Designing a minibinder against adenylyl-sulfate kinase

The target is adenylyl-sulfate kinase from Bacteroidota.

Target sequence: MVSEKAAVIWLTGLSGAGKTTIARELIEIFHRNNLNPVLLDGDEIRSAIEQTGFDEASRKVHNLRIGRLAALFEQQGHPVIVSMISPYDDIRQSVRALCQRFVEVFVNTPLETCIERDPKGLYKKAISKQIDNFTGISAPYDIPQKPEIELDTTQSSVTACALAIWQLYKS

Starting binder sequence: QRMTPEEILAASLNLTFALLEGRVTAGDEVARRARELRQAVADAERDGQGTDLTRLFLRAFEQVLAER

Modelled complex:
Amino acid sequence: MVSEKAAVIWLTGLSGAGKTTIARELIEIFHRNNLNPVLLDGDEIRSAIEQTGFDEASRKVHNLRIGRLAALFEQQGHPVIVSMISPYDDIRQSVRALCQRFVEVFVNTPLETCIERDPKGLYKKAISKQIDNFTGISAPYDIPQKPEIELDTTQSSVTACALAIWQLYKS
Amino acid sequence: QRMTPEEILAASLNLTFALLEGRVTAGDEVARRARELRQAVADAERDGQGTDLTRLFLRAFEQVLAER
């Protein structure tokens, strides 16, 4: 029987990298172990609050807001799963400093694979310049320096990726 | 008259961030709003519409407010 442990599991990576799919699988693993993590989806939170934007300053504010929520829920004793691109290392490290147990999960799917997958059609629009400030195309992604876990969905299945995160969580 | 779970979530989040970012200060108005949200969560739970998230986000708001 696995005891619930407070932690913030922060999935970062490009659009199309597999973050949401891995997060969903991970939630199922928690549920099978009678644990109920808090899932924070960056897009859902953005649409629920005022002031949303896609320039760098607005994205940094948004990323920090999600991090502060995650830290609050961790303080309440919850395992927290965060799924968002989160491209700015300075913000990721600021959030790490707020948390007691921060697990940075770099979903390192190559850009070329993410473009081929293009699950929302957004890469096509970004490449044709129909949208601006798209991470990996016209905006930067800061590669995590020392993530607790680095995953590549071209080398590992979604289940294997989720299990790796689970094994680190429970250790 | 009743707030939906989505409305409770949005109000709790907006007030939490407003406090954290210094856009509002703790005082009678924010305290009154906290009581209204607590009642809204209680009403939703009594109606079978309560969710774990609405309780969690209200508690996050109350924690931030109490630290002020």
């Amino acid at each position: 029987m696995v005891s619930e442990k407070a932690a913030v599991i922060w999935l970062t990576g490009l659009s199309g990298a597999g973050k949401t799919t891995i997060a969903r699988e991970l939630i199922e693993i928690f549920h099978r172990n009678n644990l109920n993590p808090v899932l924070l989806d960056g897009d859902e939170i953005r649409s629920a609050i005022e002031q949303t934007g896609f320039d760098e300053a607005s994205r940094k504010v948004h990323n920090l807001r999600i991090g502060r929520l995650a830290a609050l829920f961790e303080q309440q004793g919850h395992p927290v799963i965060v799924s968002m691109i989160s491209p700015y290392d300075d913000i990721r490290q600021s959030v790490r400093a707020l948390c007691q147990r921060f697990v940075e999960v770099f979903v390192n799917t190559p850009l070329e694979t993410c473009i081929e997958r293009d699950p929302k059609g957004l890469y096509k629009k970004a490449i044709s310049k129909q949208i601006d400030n798209f991470t990996g195309i016209s905006a930067p992604y800061d590669i995590p320096q020392k993530p607790e876990i680095e995953l590549d969905t071209t080398q590992s299945s979604v289940t294997a990726c989720a299990l790796a995160i689970w094994q680190l969580y429970k250790s | 008259q009743r707030m939906t779970p989505e409305e409770i979530l949005a109000a709790s989040l907006n007030l939490t961030f407003a406090l954290l970012e210094g856009r509002v200060t703790a005082g009678d108005e924010v305290a009154r709003r906290a009581r209204e949200l607590r009642q809204a969560v209680a009403d939703a739970e009594r109606d079978g519409q309560g969710t774990d998230l609405t309780r969690l986000f209200l508690r996050a708001f109350e924690q931030v407010l109490a630290e002020r």

All structures and outcomes here come from computational prediction, not from experiment.

Trial 1. We change phenylalanine 17 to aspartate in the binder's first helix, where the ring rests against target Ile49 and Arg65. Predicted recognition of the target is far poorer, and the substitution is dropped. No reliable binding pose emerges. A short, charged side chain probably cannot replace the ring's nonpolar surface, even beside an arginine.

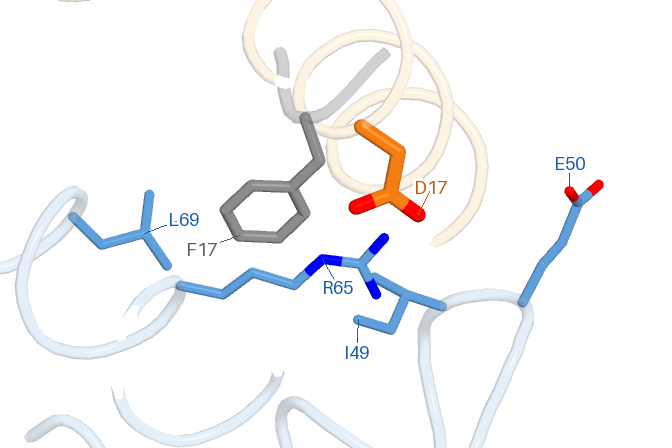
Phenylalanine 17 (gray) to aspartate (orange), with target Ile49, Glu50, Arg65 and Leu69 in blue. Each close-up shows one of several predicted models, with close polar atoms joined by dashes; the discussion ignores those that don't recur across predictions.

Trial 2. We change binder alanine 10 to glutamate and phenylalanine 17 to tryptophan. Ala10 only grazes target Ala48, while Phe17 covers target Ile49 and Arg65. The binder ends up with worse predicted binding, so neither is kept. Glu10 reaches target Ile49, and Trp17 retains the old contacts while hydrogen bonding to the Arg65 backbone. Binder Leu20, however, leaves target Arg68. This trial cannot apportion the blame.

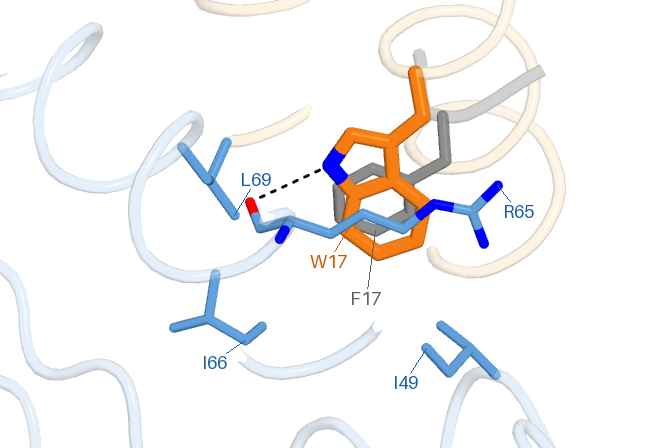
Phenylalanine 17 to tryptophan, with target Ile49, Arg65, Ile66 and Leu69.

Trial 3. We change binder glutamate 21 to tyrosine. This first-helix glutamate forms a salt bridge with target Arg65. One would expect the variant to bind far more weakly than the best design so far, and it is discarded. It finds no dependable pose, which suggests that the charge pair is an anchor a neutral ring cannot replace.

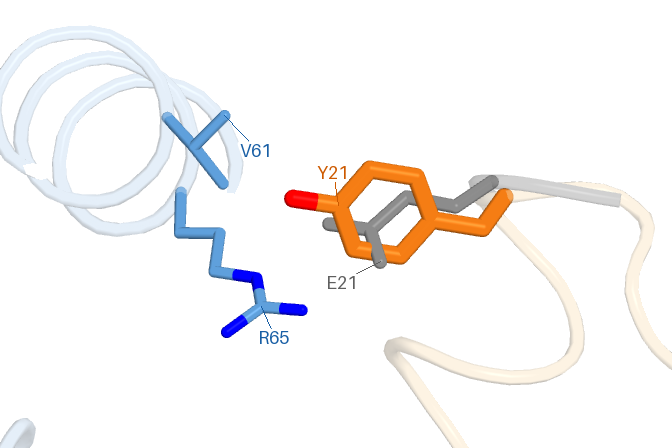
Glutamate 21 to tyrosine, with target Val61 and Arg65.

Trial 4. We change aspartate 52 to arginine in the binder's third helix, where the aspartate has no lasting target contact. The interface is predicted to become stronger, making this the best design so far. Arg52 lies against target Asn36 and hydrogen bonds to the backbone of Asn36 and Pro37. Its length and hydrogen bond donors probably suit the carbonyls of this loop.

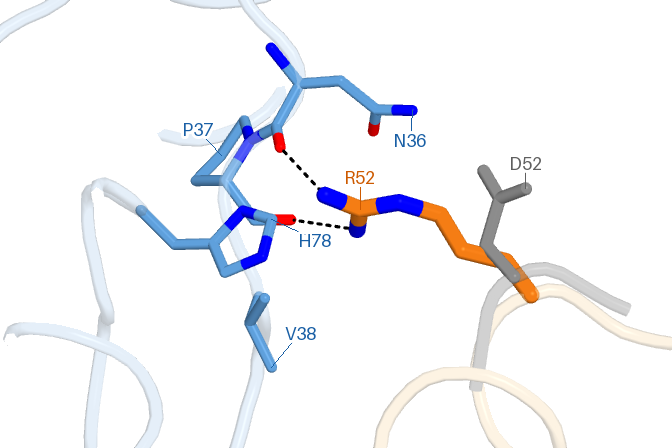
Aspartate 52 to arginine, with target Asn36, Pro37, Val38 and His78.

Trial 5. We change binder phenylalanine 17 to tryptophan, this time alone. Phe17 still sits against target Ile49 and Arg65. The substitution weakens predicted affinity and is set aside. Trp17 again adds a hydrogen bond to the Arg65 backbone, but binder Phe57 loses target Ile45. The larger ring may disturb neighboring packing by more than the new bond repays.

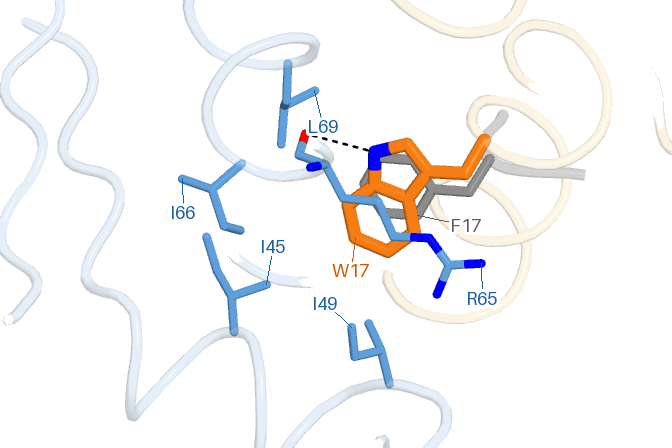
Phenylalanine 17 to tryptophan, with target Ile45, Ile49, Arg65 and Leu69.

Trial 6. We change binder arginine 52 to leucine. The arginine bonds to the target backbone at Asn36 and Pro37. This appears to impair binding in the model, so Arg52 stays. Leucine, like the original aspartate, makes no persistent contact, supporting the idea that this position needs both reach and hydrogen bond donors.

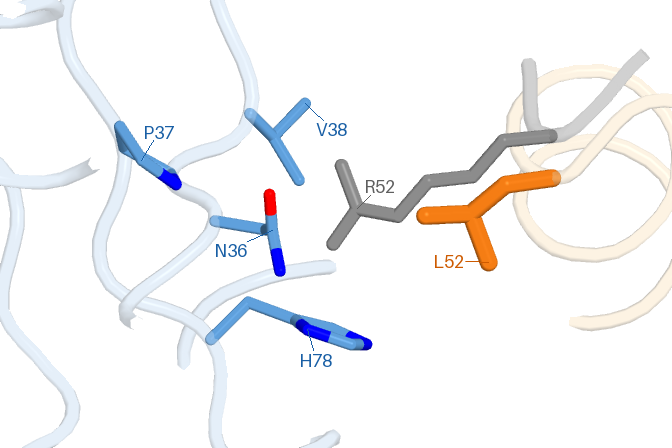
Arginine 52 to leucine, with target Asn36, Pro37, Val38 and His78.

Trial 7. We change alanine 60 to isoleucine in the binder's third helix, where the methyl group touches target Phe73. Predicted recognition is better, and the variant becomes the best design so far. Ile60 contacts target Leu72 as well as Phe73, and binder Arg59 gains a hydrogen bond involving backbone with target Gln76. The branched side chain likely fills nonpolar space that alanine leaves empty.

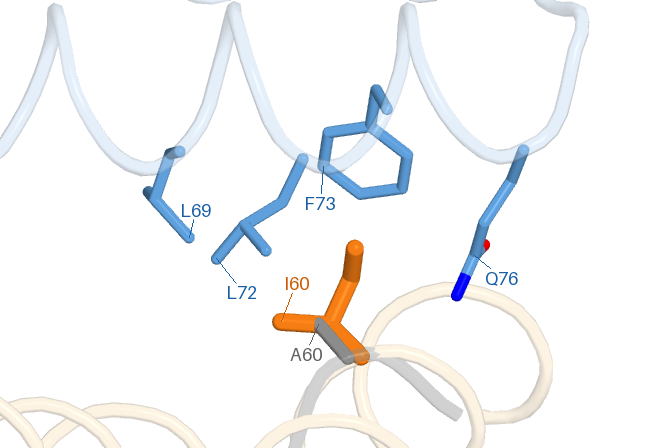
Alanine 60 to isoleucine, with target Leu69, Leu72, Phe73 and Gln76.

Trial 8. We change binder glutamine 63 to lysine. This third-helix residue hydrogen bonds to target Gln75 and Gln76. The binder is predicted to end up binding worse, and we keep the glutamine. Lys63 merely brushes Gln76, and binder Arg59 loses its hydrogen bond there. An amide both donates and accepts hydrogen bonds, which may suit these glutamines better than a donor alone.

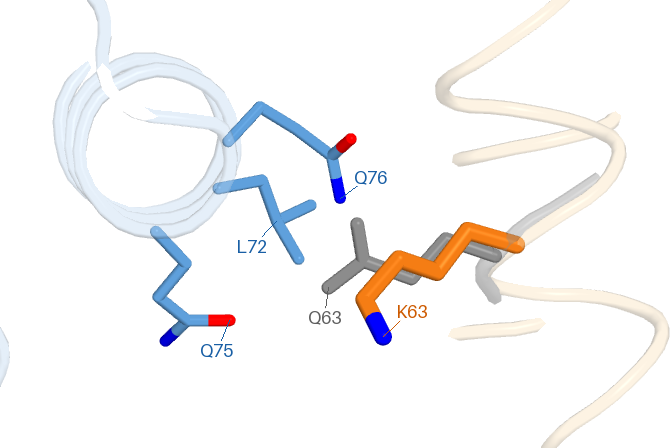
Glutamine 63 to lysine, with target Leu72, Gln75 and Gln76.

Trial 9. We change leucine 56 to glycine in the binder's third helix, where leucine nestles against target Phe73 and His78. One would expect much weaker binding, so the variant is dropped. Gly56 scarcely reaches the target, and a new hydrogen bond from binder Arg52 to target His78 does not compensate. Glycine probably leaves a cavity and may also loosen the helix.

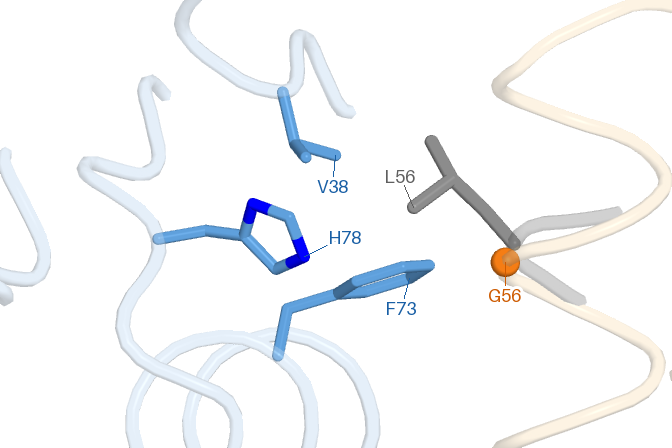
Leucine 56 to glycine, with target Val38, Phe73 and His78.

Trial 10. We change binder asparagine 14 to glycine. From the first helix, Asn14 touches target Ile49 and hydrogen bonds to the Glu50 backbone. The modelled interface becomes weaker, and Asn14 is retained. Glycine keeps neither contact, so the likely cost is a lost grip on this target loop, perhaps with added helix flexibility.

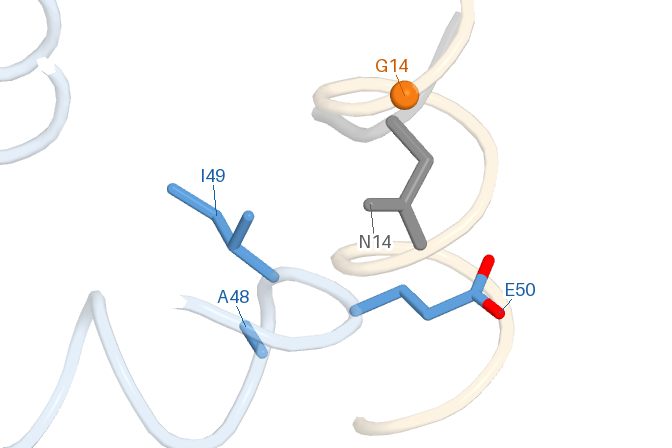
Asparagine 14 to glycine, with target Ala48, Ile49 and Glu50.

Trial 11. We change binder phenylalanine 57 to leucine. This third-helix ring contacts target Leu40, Leu69 and Phe73. The substitution leaves predicted affinity about as it is and is not adopted. Leu57 keeps Leu69 and Phe73 but misses Leu40, while other nonpolar contacts come and go. An aromatic ring seems unnecessary here.

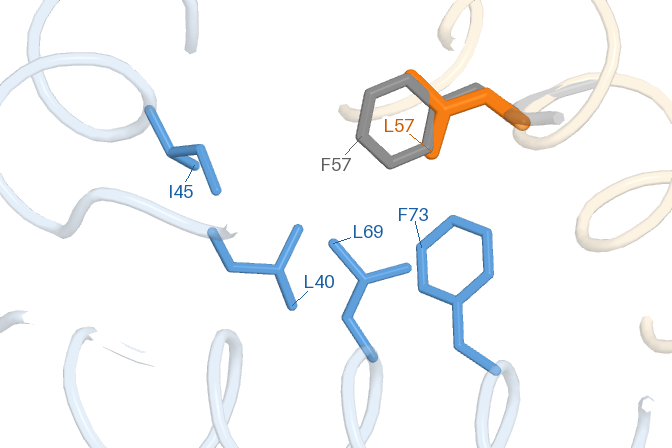
Phenylalanine 57 to leucine, with target Leu40, Ile45, Leu69 and Phe73.

Trial 12. We change binder leucine 53 to arginine and phenylalanine 57 to histidine, both in the third helix. Leu53 has no regular partner, while Phe57 meets target Leu40, Leu69 and Phe73. The pair appears to improve binding in the model, giving a new best design so far. Arg53 forms a salt bridge with target Glu44, and His57 retains only Phe73. The charge pair may outweigh the lost packing and lost hydrogen bonds to target Gln75 and Gln76, but neither substitution is tested alone.

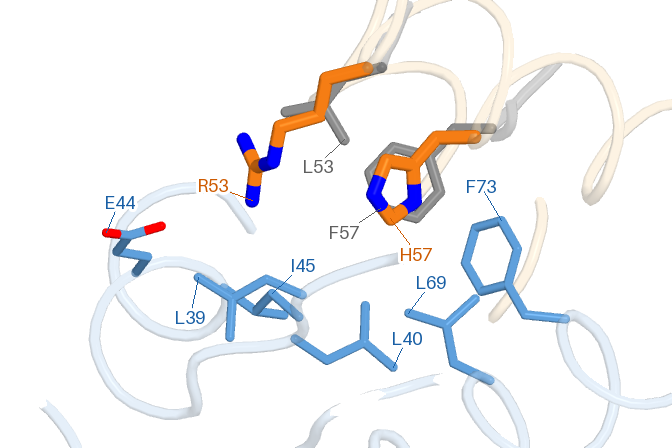
Leucine 53 to arginine and phenylalanine 57 to histidine, with target Leu40, Glu44, Leu69 and Phe73.

Trial 13. We change binder leucine 13 to phenylalanine and arginine 23 to methionine. Leu13, in the first helix, touches target Ile49, while Arg23, in a loop, lies near the like-charged target Arg65. Predicted recognition is poorer, and both are dropped. Phe13 contacts target Ile45, Ala48 and Leu69, and Met23 removes the like-charge pairing. Yet binder Asn14 loses its hydrogen bond, and binder Ile60 and Val64 lose some packing. The ring may crowd the interface, though the two effects cannot be separated.

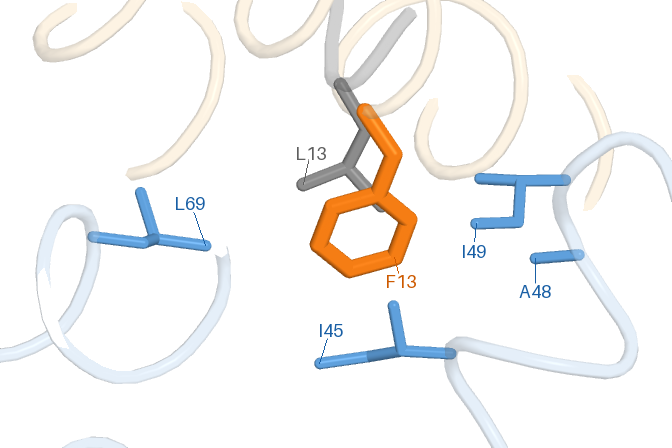
Leucine 13 to phenylalanine, with target Ile45, Ala48, Ile49 and Leu69.

Trial 14. We change binder asparagine 14 to leucine and leucine 56 to tyrosine. Asn14 holds target Ile49 and the Glu50 backbone, while Leu56 now lies against target Val38 and Phe73. The binder ends up with far worse predicted binding, so neither is kept. Leu14 retains Ile49 without the hydrogen bond, and Tyr56 bonds to the backbone of target Leu39. The pose shifts, and binder Arg52 leaves target Asn36. Tyrosine's bulk, the missing amide or both could be responsible.

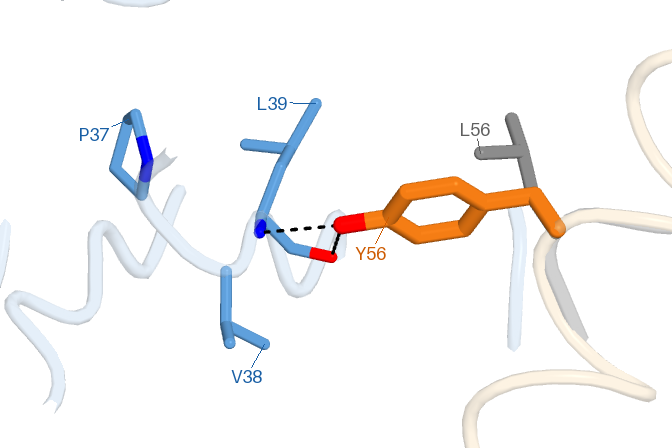
Leucine 56 to tyrosine, with target Pro37, Val38 and Leu39.

Trial 15. We change binder alanine 10 to tryptophan. This first-helix alanine is only just within reach of target Ala48. One would expect the variant to bind about as tightly as the best design so far, and it is not carried forward. Trp10 spreads over target Glu44, Ile45 and Ala48. The contacts do not explain why this brings no gain.

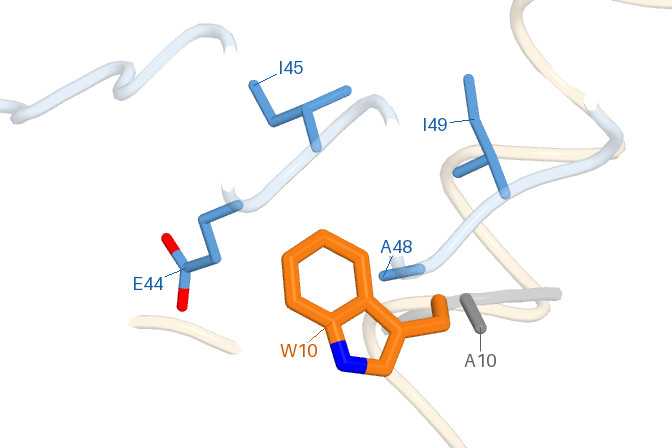
Alanine 10 to tryptophan, with target Glu44, Ile45, Ala48 and Ile49.

Trial 16. We change binder arginine 52 to isoleucine and arginine 59 to tyrosine. Arg52 bonds to the backbone of target Asn36, and Arg59, also in the third helix, leans on target Gln76. The interface is predicted to become far weaker, and both arginines stay. No credible pose is found. Losing Arg52 probably contributes, as in trial 6, but the larger drop hints that Tyr59 adds a cost.

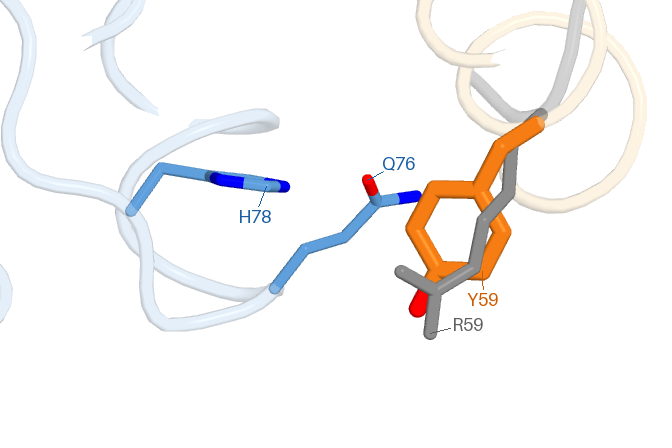
Arginine 59 to tyrosine, with target Gln76 and His78.

Trial 17. We change binder phenylalanine 17 to methionine and arginine 59 to tyrosine. Phe17 now spans target Ile49, Arg65 and Leu69, while Arg59 touches target Gln76. The pair greatly weakens predicted affinity and is discarded. Met17 keeps only Arg65, and binder Ile60 loses target Leu69, although Tyr59 hydrogen bonds to Gln76. Thinner nonpolar packing is a plausible cause, but Tyr59 features in two large losses and remains suspect.

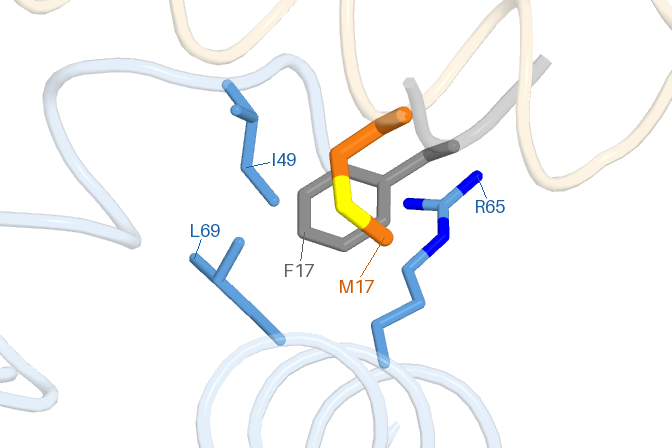
Phenylalanine 17 to methionine, with target Ile49, Arg65 and Leu69.

The best design overall comes from trial 12 and is predicted to bind far better than the start, with a confidently modelled interface. It carries aspartate 52 to arginine, leucine 53 to arginine, phenylalanine 57 to histidine and alanine 60 to isoleucine.

Final binder sequence: QRMTPEEILAASLNLTFALLEGRVTAGDEVARRARELRQAVADAERDGQGTRRTRLHLRIFEQVLAER

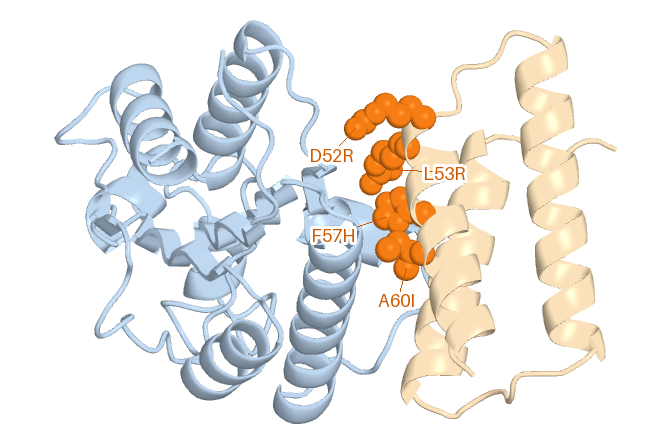
The final complex, with the target pale blue, the binder pale orange and side chains that differ from the start as orange spheres.

What does this target want from a binder? The predictions favor well-fitted nonpolar side chains over target Ile49, Leu69, Leu72 and Phe73: phenylalanine at binder position 17, leucine at 56 and isoleucine at 60. Position 57 is more forgiving, accepting leucine, or histidine alongside Arg53.

Around this core, the predictions favor matched polar partners. Binder Glu21 pairs with target Arg65, Arg52 and Asn14 hold the target backbone at Asn36 and Glu50, and Gln63 bonds to target Gln76. Binder Arg53 opposite target Glu44 looks useful, though the evidence comes from a paired substitution.

They disfavor glycine at binder positions 14 and 56, aspartate or tryptophan at 17, tyrosine at 21, leucine at 52 and lysine at 63. Phe13, Tyr56 and Tyr59 warrant caution, though each is tested only in combination. Extra bulk or a new hydrogen bond is no guarantee of better predicted binding, especially when existing contacts give way.